Side-chain substitutions in a minibinder against a TetR family regulator

The target was a TetR family transcriptional regulator from Bacillota, with the sequence: MSECLKLHISQVFKDEVAKNGFNHVSVAKIMKQSGIRRQNFYENFKDKFDLLDYTIKSMMENDIESNIGYQDWEGIIILVFYGIELNKKFYKSVYESQTEVDVVGEISSHIAVLLKQIIEEEGADFDQQAKDFVETFCLGLTYTMIDNLFRPHPLEYDVIASKVDDALHFTLNLLNL

The starting minibinder had the sequence: MSEQDIEFALRLLEIFKEGIESGDKTSEEIAEELVKEMREYAKSQGEDTDDMSPAEIILNWLVFMGEVLAEMR

Structure prediction before any mutation:
């Protein structure tokens, strides 16, 4: 019940941010567009930054969990990055407008959790240096995708995604994954 | 792969770890610092990276760091 309401509010928020920009979306506007009362909003979220955090986490969980069994892990990572392209107006706005929620950090941490699990399941000895590398690697890939959105001449998604995929393939093959 | 390359790769991991542990830096700020260090190292090795975007810098060095890690195992 509460989860369904959170997802509804989150979807309205995502659409309003994409349309009007993060700084122009108030809690009052979210309540009006969601058809909810003030009490319903504050029972679920402290403020719009808490809602922002929930919204990004929810999208990451859906991209990963919805594709387990249909895609290998590499495919799941590439679909997460495609989600950045699909929602680029949202991500550009929140990345430009605020630093309270670490957009790159949220996305990269979800990918890093997935990679660490897969590496451990394959029986690899996974010391602290390897863990630190995986986190740096995922941060680097995620930053690459976000940074491209702000270039004067952004690379087309297919081009930048291919470069990211090549780095993924090459690096993980060296590590026997 | 030189001993200097290995030392640099380990320093990049330290920068990342320190950035995360401080709690004072966003992932954007950490990534920008890594790019700066990667450009400075390339310059010290006689390479010009002025024509490369931050994304190109990061992708090249991610592959390199993977090579270092593979050799250490």
């Amino acid at each position: 019940m509460s989860e369904c309401l959170k997802l509804h509010i989150s979807q309205v928020f995502k659409d309003e941010v994409a349309k009007n920009g993060f700084n122009h979306v108030s809690v009052a506007k979210i309540m009006k567009q969601s058809g909810i009362r003030r009490q319903n909003f504050y029972e679920n979220f402290k403020d719009k930054f808490d809602l922002l955090d929930y919204t990004i986490k929810s999208m990451m969980e859906n991209d990963i969990e919805s594709n387990i069994g249909y895609q290998d892990w590499e495919g799941i990572i590439i679909l997460v990055f495609y989600g950045i392209e699909l929602n680029k107006k949202f991500y550009k706005s929140v990345y430009e407008s605020q630093t309270e929620v670490d957009v790159v950090g949220e996305i990269s941490s979800h990918i890093a959790v997935l990679l660490k699990q897969i590496i451990e399941e394959e029986g690899a000895d996974f010391d602290q240096q390897a863990k630190d590398f995986v986190e740096t690697f995922c941060l680097g890939l995620t930053y690459t995708m976000i940074d491209n959105l702000f270039r004067p001449h952004p690379l087309e998604y297919d081009v930048i995604a291919s470069k990211v995929d090549d780095a993924l393939h090459f690096t993980l093959n060296l590590l026997n994954l | 792969m030189s001993e200097q390359d290995i030392e640099f790769a380990l320093r990049l991991l330290e920068i990342f770890k320190e950035g995360i542990e401080s709690g004072d830096k966003t992932s954007e700020e950490i990534a920008e610092e890594l790019v700066k260090e990667m450009r400075e190292y390339a310059k010290s090795q006689g390479e010009d990276t002025d024509d490369m975007s931050p994304a190109e810098i990061i992708l090249n060095w991610l592959v390199f760091m993977g090579e270092v890690l593979a050799e250490m195992r």

All structures and binding changes described here were predicted by computation, and none was observed experimentally.

Round 1 changed I to L at position 58, in the binder's third helix, where the isoleucine lay against target G140 and Y143. Predicted affinity fell, and the variant could not be placed reliably on the target. Since the two side chains are alike in size and hydrophobicity, the position of the branch probably mattered.

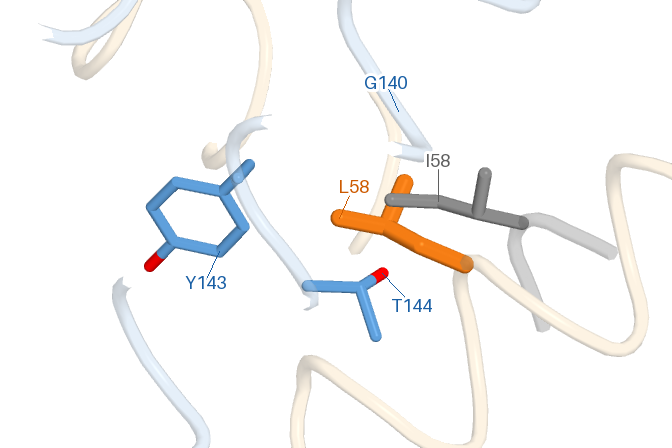
I to L at binder position 58, with the old side chain in gray, the new one in orange, and target G140, Y143 and T144 in blue. In every panel, a dashed line is a polar contact in that particular model; the text follows the consensus of the predictions, so the two can differ.

Round 2 combined S to F at position 27, L to Y at 59 and A to F at 70. The serine had hydrogen-bonded to target D102 and touched V104 and L139, the leucine had met T144, K163 and V164, and the alanine had met L174. The set was computed to be strongly unfavorable, and no dependable binding mode emerged. The rings may have crowded the interface, and phenylalanine lacks the serine's hydrogen-bonding hydroxyl.

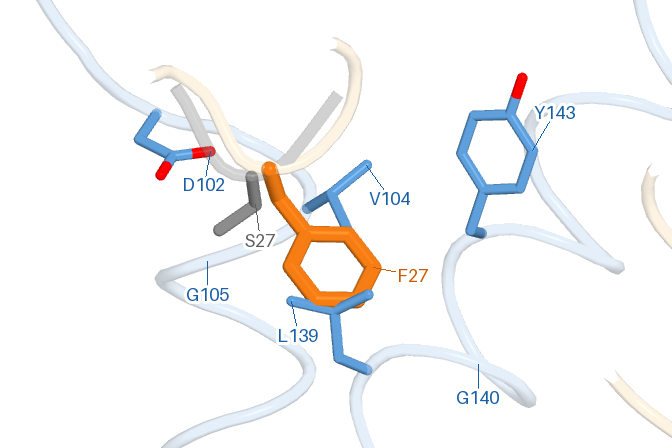
S to F at position 27, overlaid on the parent's pose, with target D102, V104, L139 and Y143.

Round 3 introduced I to E at position 58, L to D at 59 and R to E at 73. The first two residues had covered the target surface around G140, T144 and V164, while the arginine only grazed A130 and L175. Predicted affinity fell sharply. The complex was too uncertain to interpret, but burying carboxylates in place of hydrocarbon would probably be costly.

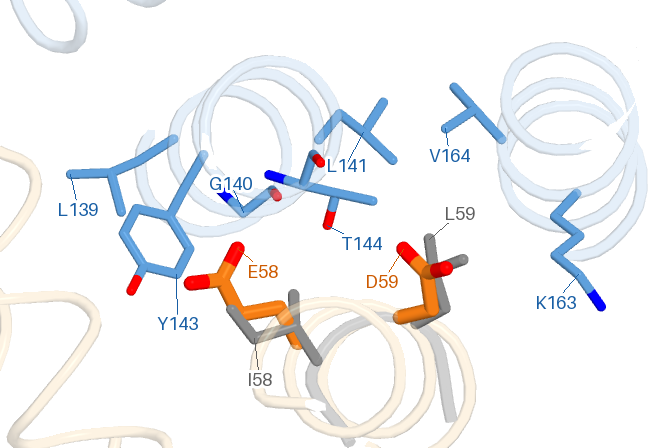
L to D at position 59 and I to E at 58, overlaid on the parent's pose, with target G140, Y143, T144, K163 and V164.

Round 4 changed A to Y at position 55, L to N at 59 and M to L at 65. The alanine and leucine had shared target T144, and the methionine had rested on F133. There was a large fall in predicted affinity, with no trustworthy geometry. A polar amide at 59 was a plausible cause, though the other substitutions could have contributed.

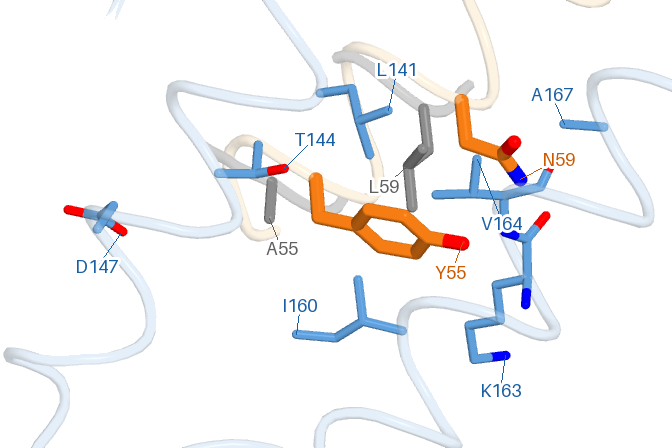
A to Y at position 55 and L to N at 59, with target T144, D147, I160, K163 and V164.

In round 5 the substitutions were K to L at position 17, L to A at 34 and L to P at 62. The first two sites had only brushed target D132 and T136, respectively, whereas the third sat against F137, G140 and L141. The combination was computed to be very unfavorable, and its placement was unresolved. Proline was the obvious suspect because it interrupts a helix's backbone hydrogen bonds.

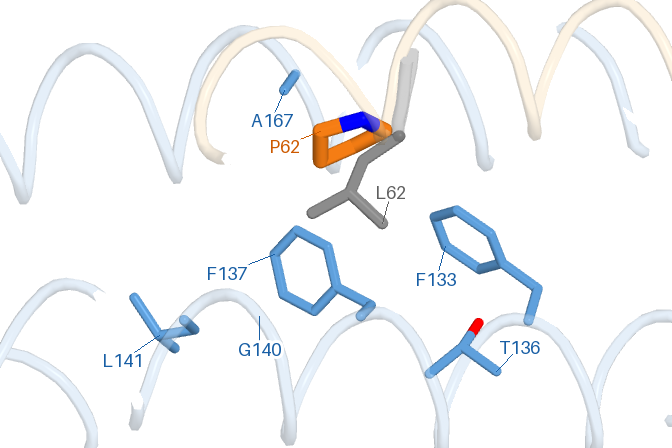
L to P at position 62, with target F137, G140 and L141.

Round 6 changed only L to G at position 62, removing the side chain that met target F137, G140 and L141. Predicted affinity fell, and no clear bound arrangement remained. Glycine probably cost both hydrophobic contact and helix stability.

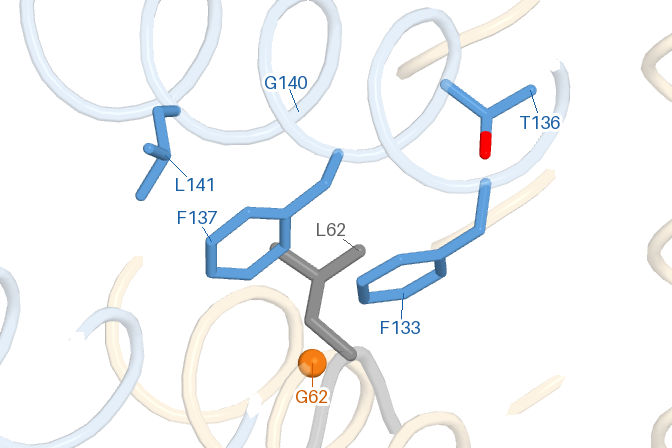
L to G at position 62, with target F133, F137, G140 and L141.

Round 7 brought L to V at position 13, K to I at 17 and L to I at 59. Binder L13 and, marginally, K17 had touched target D132, while binder L59 spanned T144, K163 and V164. The result was computed to be unfavorable. The valine met target D132 and F133, and the isoleucine at 17 met D132, but the one at 59 no longer reached V164. That loss, or putting a hydrophobic group beside an aspartate, may have been responsible.

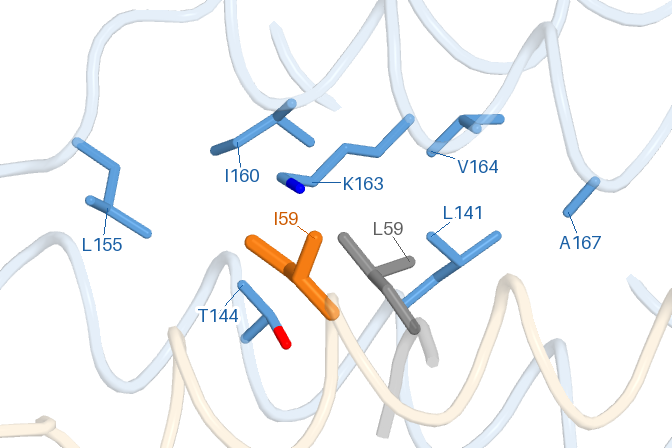
L to I at position 59, with target T144, K163 and V164.

Round 8 combined L to Q at position 59, A to W at 70 and R to H at 73. On the target, the leucine had contacted T144, K163 and V164, the alanine L174, and the arginine, faintly, A130 and L175. Predicted affinity fell steeply, leaving no reliable contacts to inspect. Polarity at 59 and bulk at 70 were both possible causes.

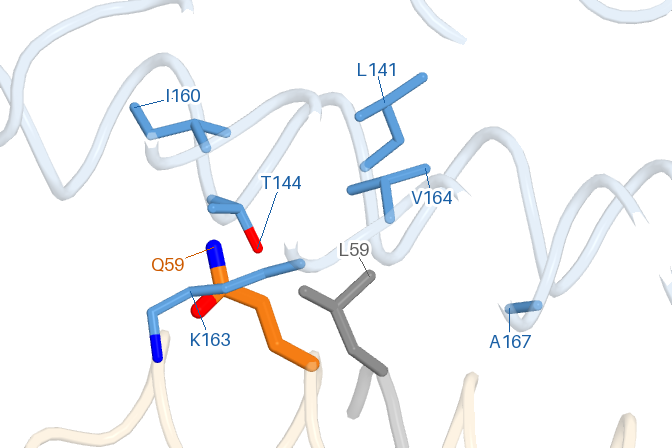
L to Q at position 59, with target T144, I160, K163 and V164.

Round 9 made the single substitution L to A at position 59, trimming the side chain that lay among target T144, K163 and V164. This alone was computed to be strongly unfavorable, and the binder had no well-defined placement. The leucine appeared to be a hydrophobic anchor, whose loss could explain much of the fall in the earlier combinations that replaced it.

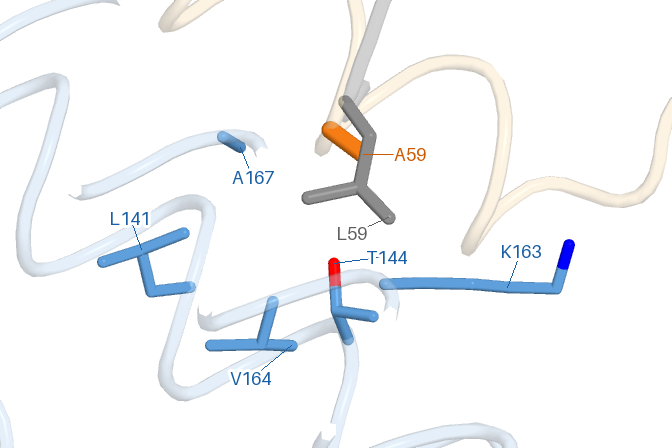
L to A at position 59, overlaid on the parent's pose, with target T144, K163 and V164.

Round 10 changed P to Q at position 54, I to K at 58 and A to F at 70. The proline had skimmed target Y143 and D147, the isoleucine had met G140 and Y143, and the alanine had met L174. Predicted affinity fell a long way, so the starting design remained the parent sequence. No convincing complex was obtained, but charge at 58 or a ring at 70 may have fitted poorly.

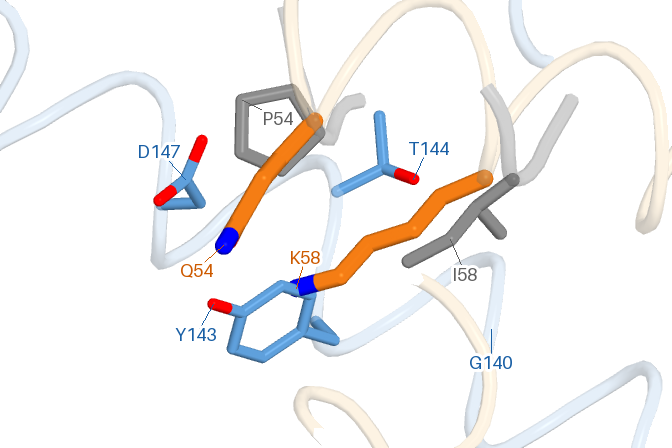
I to K at position 58 and P to Q at 54, overlaid on the parent's pose, with target G140, Y143, T144 and D147.

Round 11 changed E to R at position 28, in the second helix, where the glutamate lay against target Y95 and hydrogen-bonded to it. Predicted affinity rose greatly, and the variant became the parent sequence. The arginine kept both interactions with Y95. Elsewhere, binder V63 gained target K163 and binder L62 lost L141. These contacts did not explain so large a gain, although a positive charge may have suited a neighborhood containing target E96, D102 and D147.

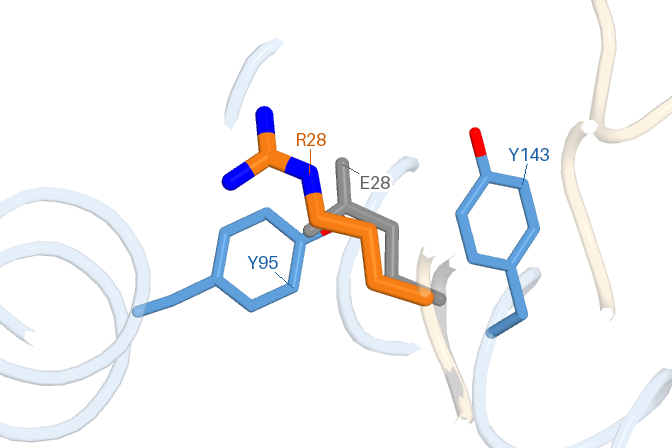
E to R at position 28, with target Y95 and Y143.

Round 12 introduced L to V at position 13, A to G at 31 and A to I at 55. In the parent these residues touched target F133, Y143 and T144, respectively. The set was computed to be favorable, and all three were carried forward. The binder shifted, with the isoleucine reaching target L141, T144, M145 and I160, the valine meeting D132 and F133, and the glycine hardly making contact. Binder R28 and V35 gained target Y143 and binder L34 gained T136, although binder L59 lost T144 and I160 and binder N60 lost its hydrogen bond to K163. Filling the hydrophobic patch by position 55 probably helped, and glycine may have let the second helix settle closer, but neither effect was isolated.

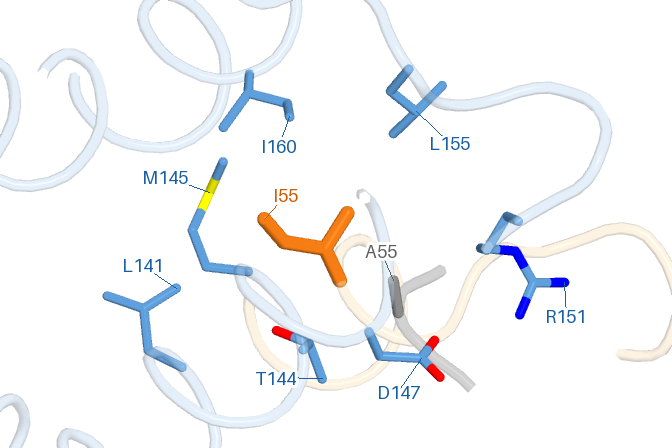
A to I at position 55, with target L141, T144, M145 and I160.

Round 13 changed V to A at position 13, R to P at 28 and L to K at 69. The valine had touched target D132 and F133, and the leucine A130, F133 and L175. The arginine had hydrogen-bonded to the side chain and backbone of target Y95 and leaned on Y143. Predicted affinity fell. The alanine made no consistent contact, the proline met Y95 and V104 without hydrogen bonds, and the lysine retained only L175. Any of these losses could have mattered.

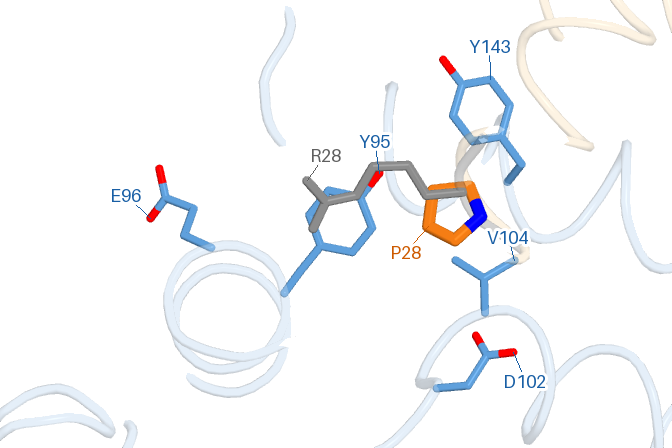
R to P at position 28, with target Y95, V104 and Y143.

Round 14 combined F to V at position 16, I to N at 55 and V to I at 63. The phenylalanine had covered target E135, T136 and L139, the isoleucine the patch around M145 and I160, and the valine F170. This was computed to be unfavorable. Position 16 kept only T136 and position 55 only T144, while position 63 added target A167. The reduced hydrophobic coverage at 16 and 55 was the likeliest reason.

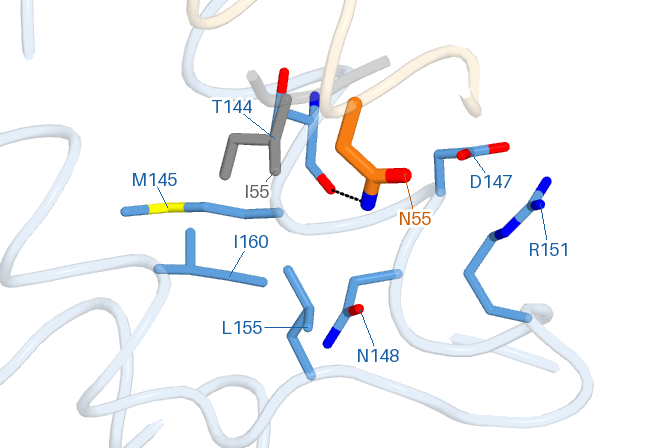
I to N at position 55, with target T144, M145, N148 and I160.

Round 15 changed V to L at position 63, beside target F170. Predicted affinity was essentially unchanged, and the parent sequence kept its valine. The leucine added target A167 and binder R73 gained L175, while binder I55 lost L141. The site seemed to tolerate a slightly larger aliphatic group without net benefit.

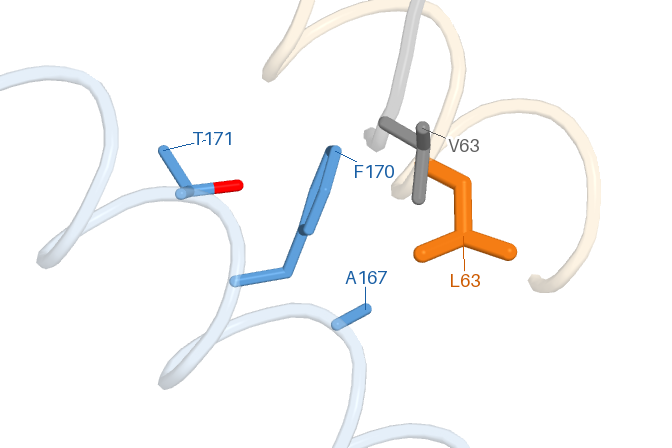
V to L at position 63, with target A167, F170 and T171.

In round 16 the substitutions were V to F at position 13, R to W at 28 and E to R at 32. The valine had contacted target D132 and F133, the arginine Y95 and Y143, and the glutamate Y143. Predicted affinity fell sharply. The tryptophan spread onto target V104, I146 and D147 and still hydrogen-bonded to Y95, though no longer to its backbone. The phenylalanine kept only F133, the new arginine kept Y143, and binder I55 and I58 both lost target L141. Losing the charge at 28, or disturbing the third helix with added bulk, may have outweighed the tryptophan's wider reach.

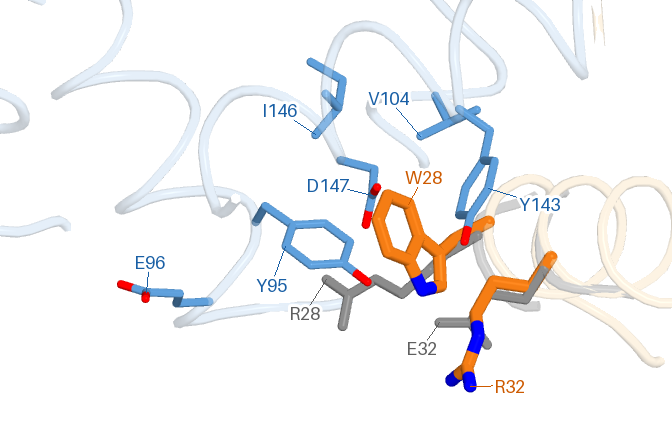
R to W at position 28 and E to R at 32, with target Y95, V104, Y143, I146 and D147.

Round 17 changed I to K at position 20, S to T at 53 and I to W at 58. Binder I20 had no lasting target contact, the loop serine had grazed target L155, and binder I58 by now lay against F137, G140, L141 and T144. Predicted affinity rose, and all three entered the parent sequence. The tryptophan kept those neighbors and added a hydrogen bond to the F137 backbone, the threonine met target R151, and the lysine just reached D102. Nearby contacts rearranged, with binder I55 trading target L141 for N148 and binder L59 trading V164 for I160. An indole offers both a broad nonpolar face and a hydrogen-bond donor, which plausibly suited this site, but its contribution could not be separated from the others.

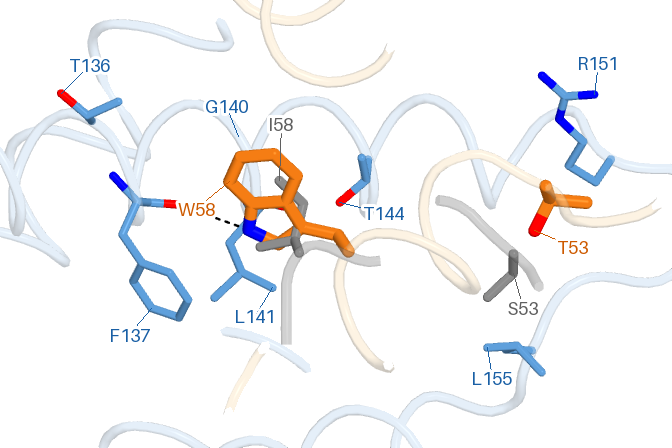
I to W at position 58 and S to T at 53, with target F137, G140, L141, T144 and R151.

Round 18 changed M to L at position 72, where the methionine touched target Q129, A130 and F133. The substitution was computed to be roughly neutral and was not kept. Leucine met the same residues, suggesting that either hydrophobic side chain could serve.

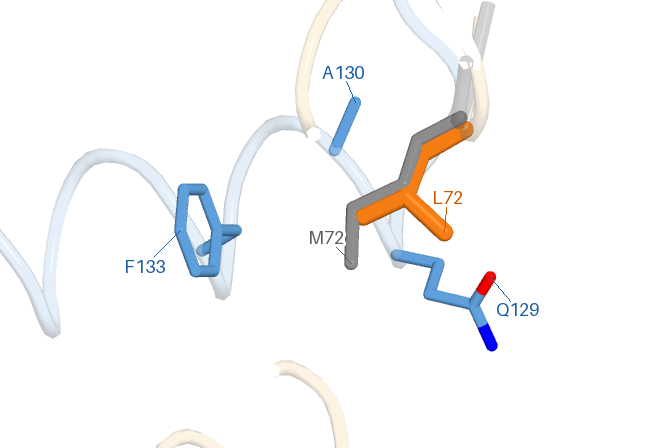
M to L at position 72, with target Q129, A130 and F133.

The best design was the one from round 17, which also carried the substitutions of rounds 11 and 12 and had a predicted affinity far above that of the start. Its sequence was: MSEQDIEFALRLVEIFKEGKESGDKTSREIGEELVKEMREYAKSQGEDTDDMTPIEIWLNWLVFMGEVLAEMR

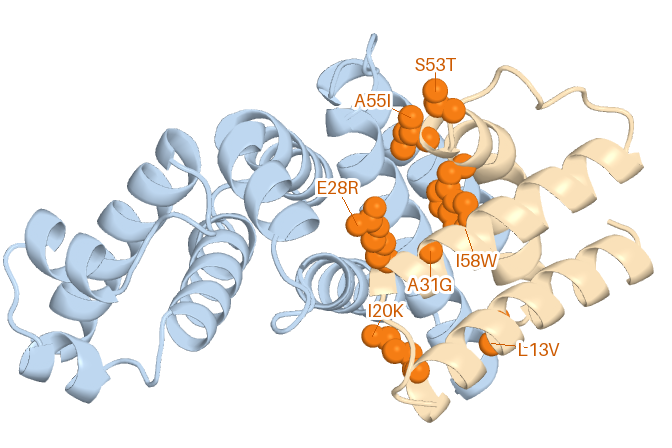
The whole final complex, with the target in pale blue, the binder in pale orange and the side chains that differ from the start as orange spheres.

Overall, the predictions favored a hydrophobic third helix laid across the target surface formed by F133, F137, T144, I160 and F170. Single substitutions supported leucine at binder positions 59 and 62. Evidence from combinations favored isoleucine at 55, toward target M145 and I160, and tryptophan at 58, hydrogen-bonded to the target F137 backbone. Position 63 accepted valine or leucine, and 72 methionine or leucine. On the second helix, the clearest preference was arginine over glutamate at 28, beside target Y95. In the confidently modelled final interface, binder S27 also hydrogen-bonded to target D102, binder K17 formed a salt bridge with D132, and binder F16 and L69 covered the surfaces around L139 and F133, respectively.

The predictions disfavored shortening the leucine at 59, glycine at 62 and, in the starting design, leucine at 58. With less certainty, because these came in combinations, they also argued against polar side chains at 55 or 59, charge at 58 or 69, proline at 28 or 62, a small residue at 16, and large aromatic rings at 27, 28 or 70.